A nanobody against a Nocardioides acyl carrier protein

The target is an acyl carrier protein from Nocardioides, or possibly one domain of a larger chain. The site is a mostly helical surface with exposed aromatic rings, and the binder is a nanobody of 119 residues.

Target sequence: MTENGRERIERILVQEWSELLPEATVEPSSNIFALGAHSLMIGRIASRCRARHGIDLEFAAFFELPVIRDLARSAAERAAAS

Starting binder: EVQLVESGGGVVQPGGSLRLSCAASGSIFDINITAWYRQAPGKQRELVALIFDENLTWSADSVKGRFTISRVNAKDTVYLQMNSLRPEDTALYYCYMIEIRRGTVDNYWGQGTLVTVSS

Numbering runs sequentially along each chain, without an antibody scheme. All structures and binding outcomes here are computed, not measured.

The site includes the target's F33, F59 and F63, with polar S39 and E64 nearby. At the start, the binder's I33, A35, Y37, L47, L50, Y96 and I98 surround target F63, while CDR2 reaches toward target S39, F59 and A60. Each variant is built on, and compared with, the best design so far, called the working design.

We begin with E54D in CDR2, where the glutamate has no steady target contact. The binder with E54D should bind more avidly than the starting design, according to the prediction. The aspartate hydrogen bonds to target S39, probably because its shorter side chain holds the carboxylate in reach of the serine. The edit is carried forward.

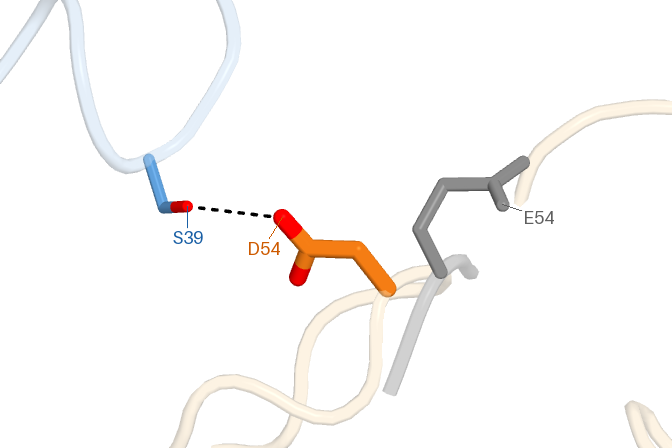
E54D beside target S39, with the old side chain gray, the new one orange and target residues blue. In every panel, a dashed line is a polar contact in that particular model; the description keeps to bonds found in a majority of the models.

Next comes L50M/D54F, both in CDR2. L50 rests against target F63, and D54 bonds to target S39. Following these edits, the binder is predicted to bind far less tightly. No reliable complex emerges. Phenylalanine cannot make the aspartate's hydrogen bond, and methionine is more flexible than leucine, so either could be responsible.

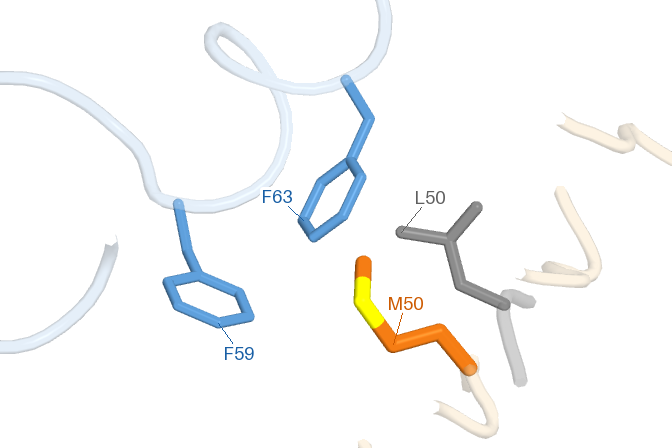
L50M with target F59 and F63.

L50V/Y96P changes a CDR2 and a CDR3 residue that both touch target F63. I'd call the pair a heavy loser for predicted binding. The binder finds no convincing placement. Both replacements are smaller, and proline may also disturb the strand leading into CDR3.

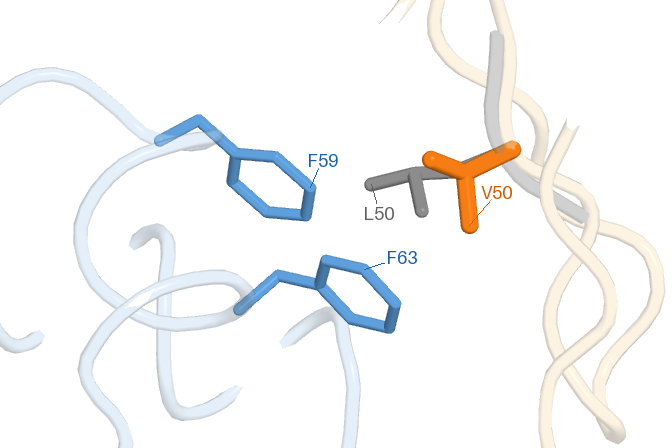
L50V with target F59 and F63, the variant overlaid on the earlier pose.

L50I/F52E again alters the leucine against target F63, along with the CDR2 ring that contacts target F33, S39, I42 and F59. This binder should bind less avidly than the working design, as modelled. I50 still meets F63, while E52 hydrogen bonds to the side chain and backbone of S39 but loses the ring's hydrophobic partners. Binder Y37 loses its hydrogen bond to target E64, which forms a salt bridge with binder R45. The new polar contacts apparently do not repay the lost packing.

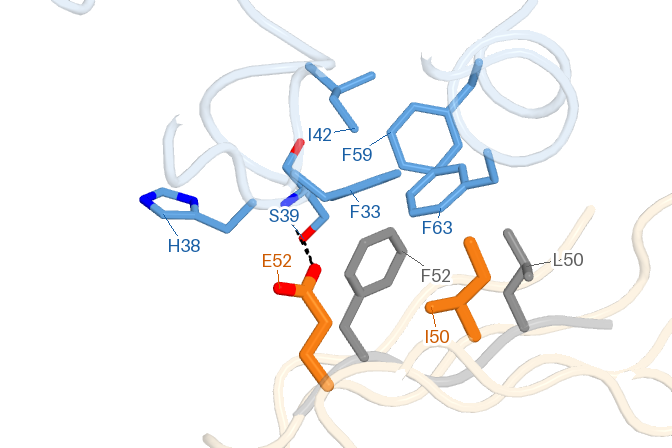
L50I/F52E with target F33, H38, S39, I42, F59 and F63.

F52V replaces that same ring, with its contacts to target F33, S39, I42 and F59, and nothing else. After this edit, the binder is expected to bind much less tightly. Its position on the target becomes uncertain. Valine is probably too short to span the patch, and lacks the hydrogen bonds that may have partly compensated with glutamate.

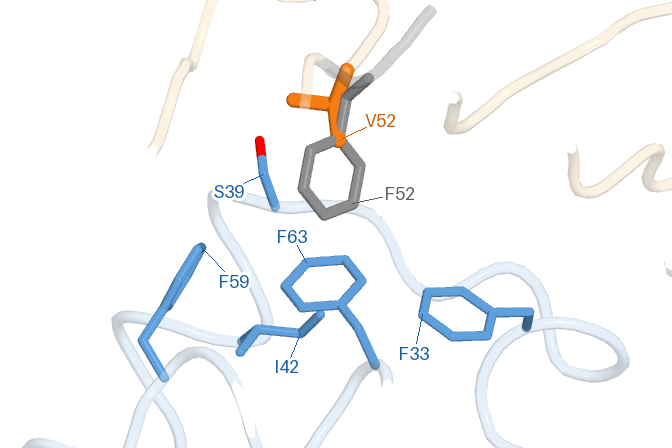
F52V with target F33, S39, I42, F59 and F63.

I33L changes a CDR1 residue that touches both target F33 and F63. I'd count it a major loss for predicted binding. No dependable pose is found. Leucine matches isoleucine in size but branches farther from the backbone, suggesting that shape matters here.

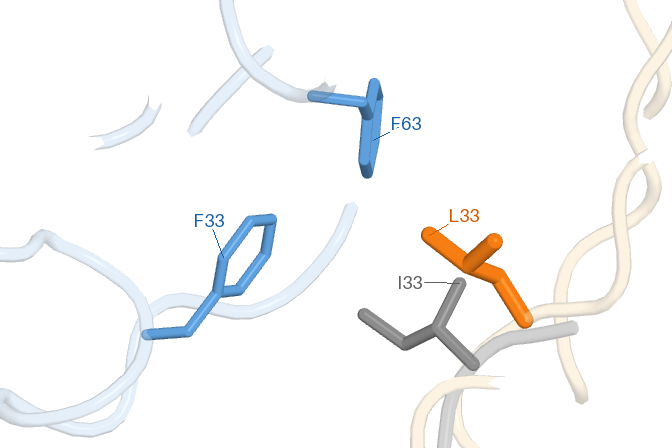
I33L with target F33 and F63.

D30S/I98K pairs a CDR1 position that has no steady target contact with a CDR3 residue lying against target F33 and F63. The modelled binder should bind more avidly than the working design. S30 stays out of contact, while K98 keeps both rings and adds a hydrogen bond to the backbone of F63. Lysine can lay its hydrocarbon stem along rings and offer its amine to a carbonyl. That is a plausible explanation, though D30S may contribute, and both edits are kept.

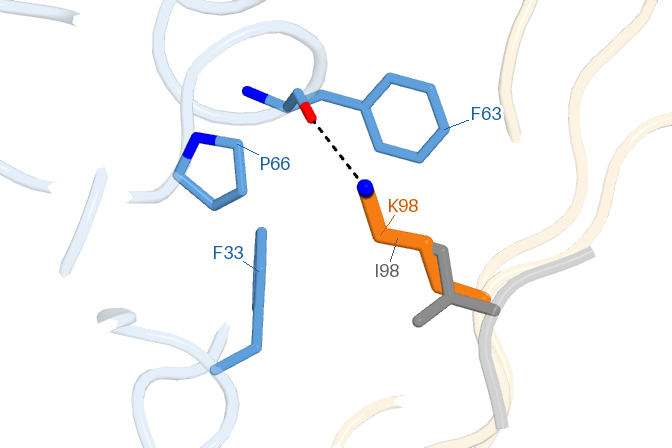
I98K with target F33, F63 and P66.

V105M alters a CDR3 valine that sits against target F33 and A34. With this edit, the binder is predicted to hold the target far less tightly. Methionine retains F33 but loses A34, and binder K98 loses its backbone hydrogen bond. The longer side chain may push the loop out of place.

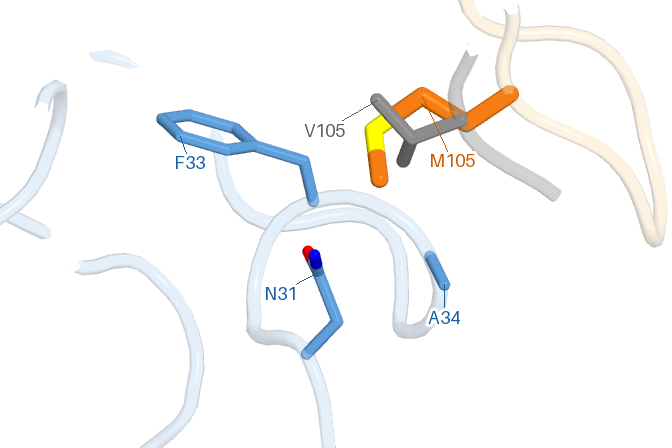
V105M with target N31, F33 and A34.

T57I/R102P changes a CDR2 and a CDR3 position, neither in steady contact with the target. I'd call this a large setback for predicted binding. The new residues make no steady contact either, yet binder A35 and Y37 lose target F63, and K98 loses its hydrogen bond. The effect seems indirect, perhaps through proline restricting CDR3.

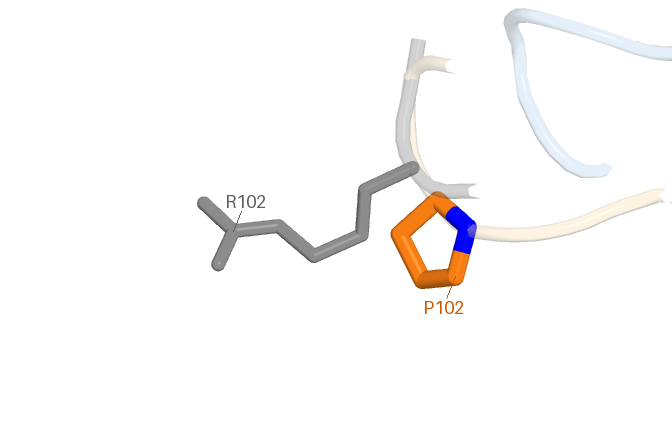
R102P, with no target residue near enough to draw.

F29S/T34M changes two CDR1 residues that also lack steady target contacts. The binder with this pair is expected to bind more avidly than the working design. Neither new side chain settles against the target, so the contacts do not explain the gain. Both edits join the working design.

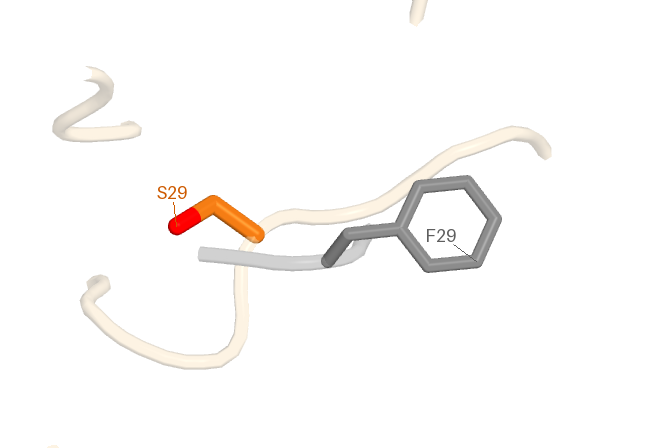
F29S, with no target residue within drawing range.

A35Y/F52W enlarges the CDR1 alanine against target F63 and the CDR2 ring against target F33, S39, I42 and F59. Following these edits, predicted binding is much weaker. Y35 touches F63 and bonds to its backbone, W52 contacts only F33 and F63, and binder K98 reaches target P66. However, binder Y37 and L47 lose F63, and D54 loses its bond to S39. Together, the larger rings probably crowd the interface and shift the target.

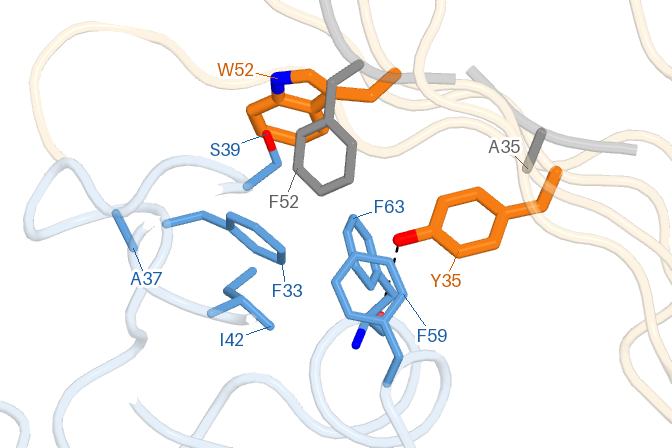
A35Y/F52W with target F33, A37, S39, I42, F59 and F63.

D54E/R102P lengthens the aspartate bonded to target S39 and replaces the CDR3 arginine that has no steady contact. I'd call the combination a heavy loser in the prediction. Neither new residue holds a target contact. The lost hydrogen bond and the proline are both plausible causes.

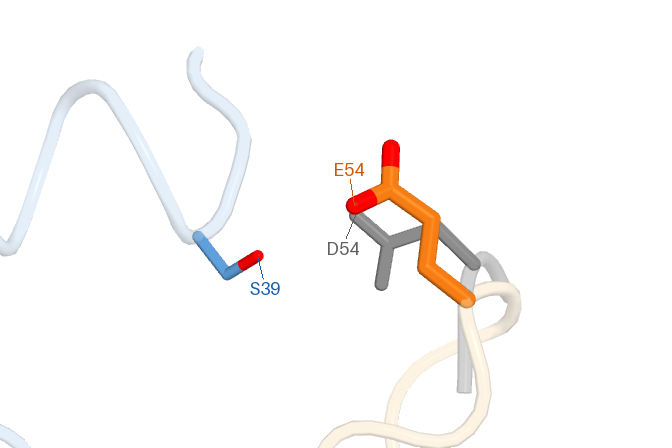
D54E with target S39.

D54E is then tried alone, again replacing the partner of target S39. This binder should bind less avidly than the working design, by the computed comparison. The hydrogen bond disappears and binder F52 slips off target I42 and F59, although binder L56 picks up target H38 and L40. With charge unchanged, side chain length seems to be what counts. The milder loss also suggests that R102P added harm in the previous variant.

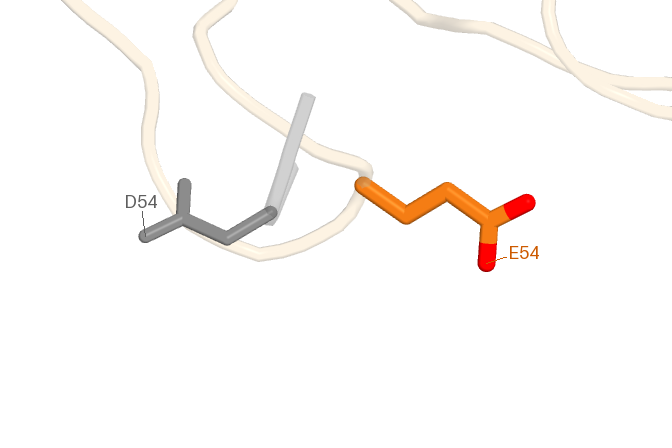
D54E with the old binder overlaid on the new pose and no target residue near enough to draw.

Y96W/V105L enlarges two CDR3 residues, the tyrosine against target F63 and the valine against target F33 and A34. After these edits, the binder is predicted to bind far less tightly. It has no trustworthy pose. Limited room at position 105 would agree with the methionine result, but the tryptophan may be responsible too.

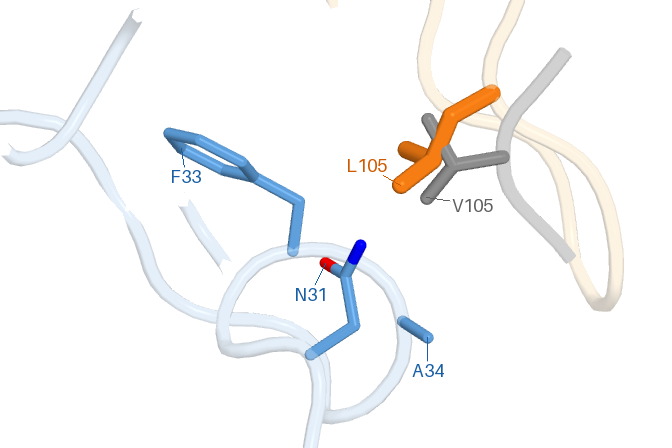
V105L with target N31, F33 and A34.

I33F/T104M changes the CDR1 isoleucine against target F33 and F63, and a CDR3 threonine that only grazes target A34. I'd rate this a large loss for predicted binding. The new phenylalanine still touches both target rings, and M104 has no steady contact. These contacts explain little, though a poorer fit at position 33 would agree with I33L.

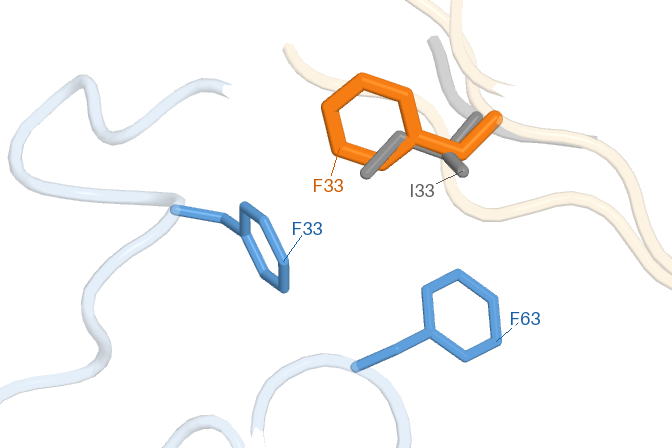
I33F with target F33 and F63.

I33L/I100T replaces that isoleucine again, along with a CDR3 isoleucine resting on target F33. The modelled binder should bind far less avidly than the working design. No credible complex forms. Since I33L alone had a similar effect earlier, we learn little about threonine at position 100.

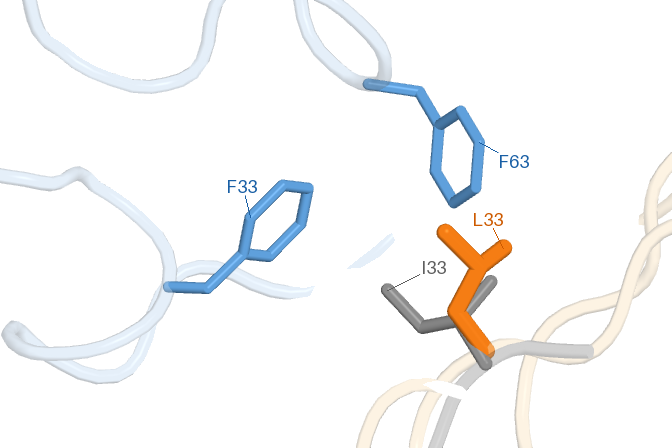
I33L with target F33 and F63, the variant superposed on the earlier pose.

W58F shrinks the CDR2 ring that covers target F59 and A60. Following this edit, the binder is expected to bind less tightly. Phenylalanine keeps both partners, but binder F52 loses target I42. The broader tryptophan may cover the surface better and help position CDR2.

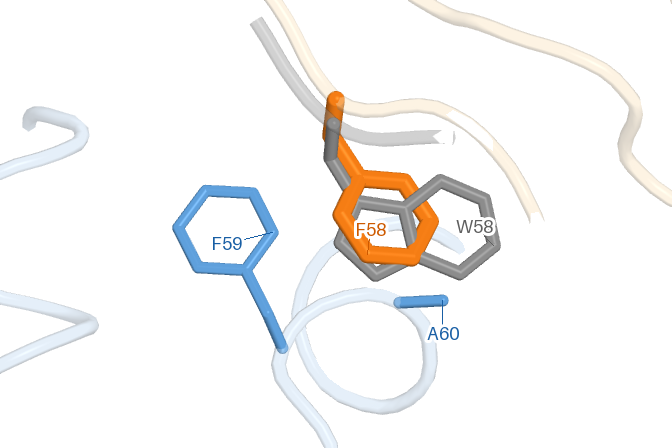
W58F with target F59 and A60.

The best design overall carries F29S/D30S/T34M/E54D/I98K. It is predicted to bind far better than the starting binder, though confidence in its interface is only moderate.

Final binder: EVQLVESGGGVVQPGGSLRLSCAASGSISSINIMAWYRQAPGKQRELVALIFDDNLTWSADSVKGRFTISRVNAKDTVYLQMNSLRPEDTALYYCYMKEIRRGTVDNYWGQGTLVTVSS

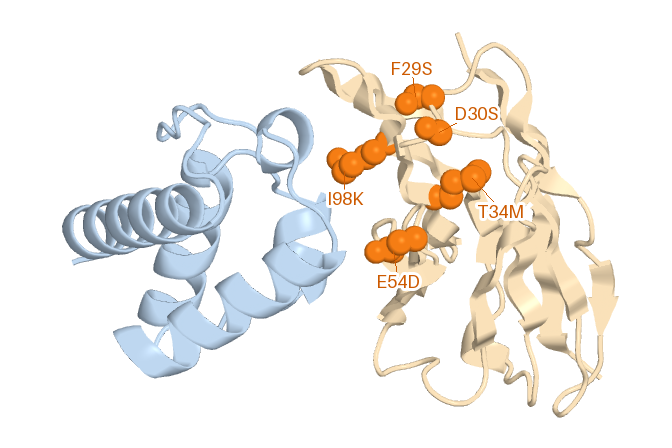
The final complex, with the target pale blue, the binder pale orange and side chains that differ from the start as orange spheres.

For this target, the predictions favor close hydrophobic packing around its F33, F59 and F63. On the binder, that means isoleucine at 33, phenylalanine at 52, compact valine at 105 and broad tryptophan at 58. Binder A35, Y37, L47, L50 and Y96 complete the enclosure of target F63, and I100 rests on target F33, although none was changed alone. The favored polar contacts are a short aspartate at 54 for target S39 and, less certainly, a lysine at 98 for the backbone of target F63, alongside the bond from binder Y37 to target E64.

The predictions argue against reshaping position 33, shrinking the rings at 52 or 58, lengthening 54 or 105, and enlarging 35 and 52 together. Proline in CDR3 is also suspect, although it only appeared alongside other edits.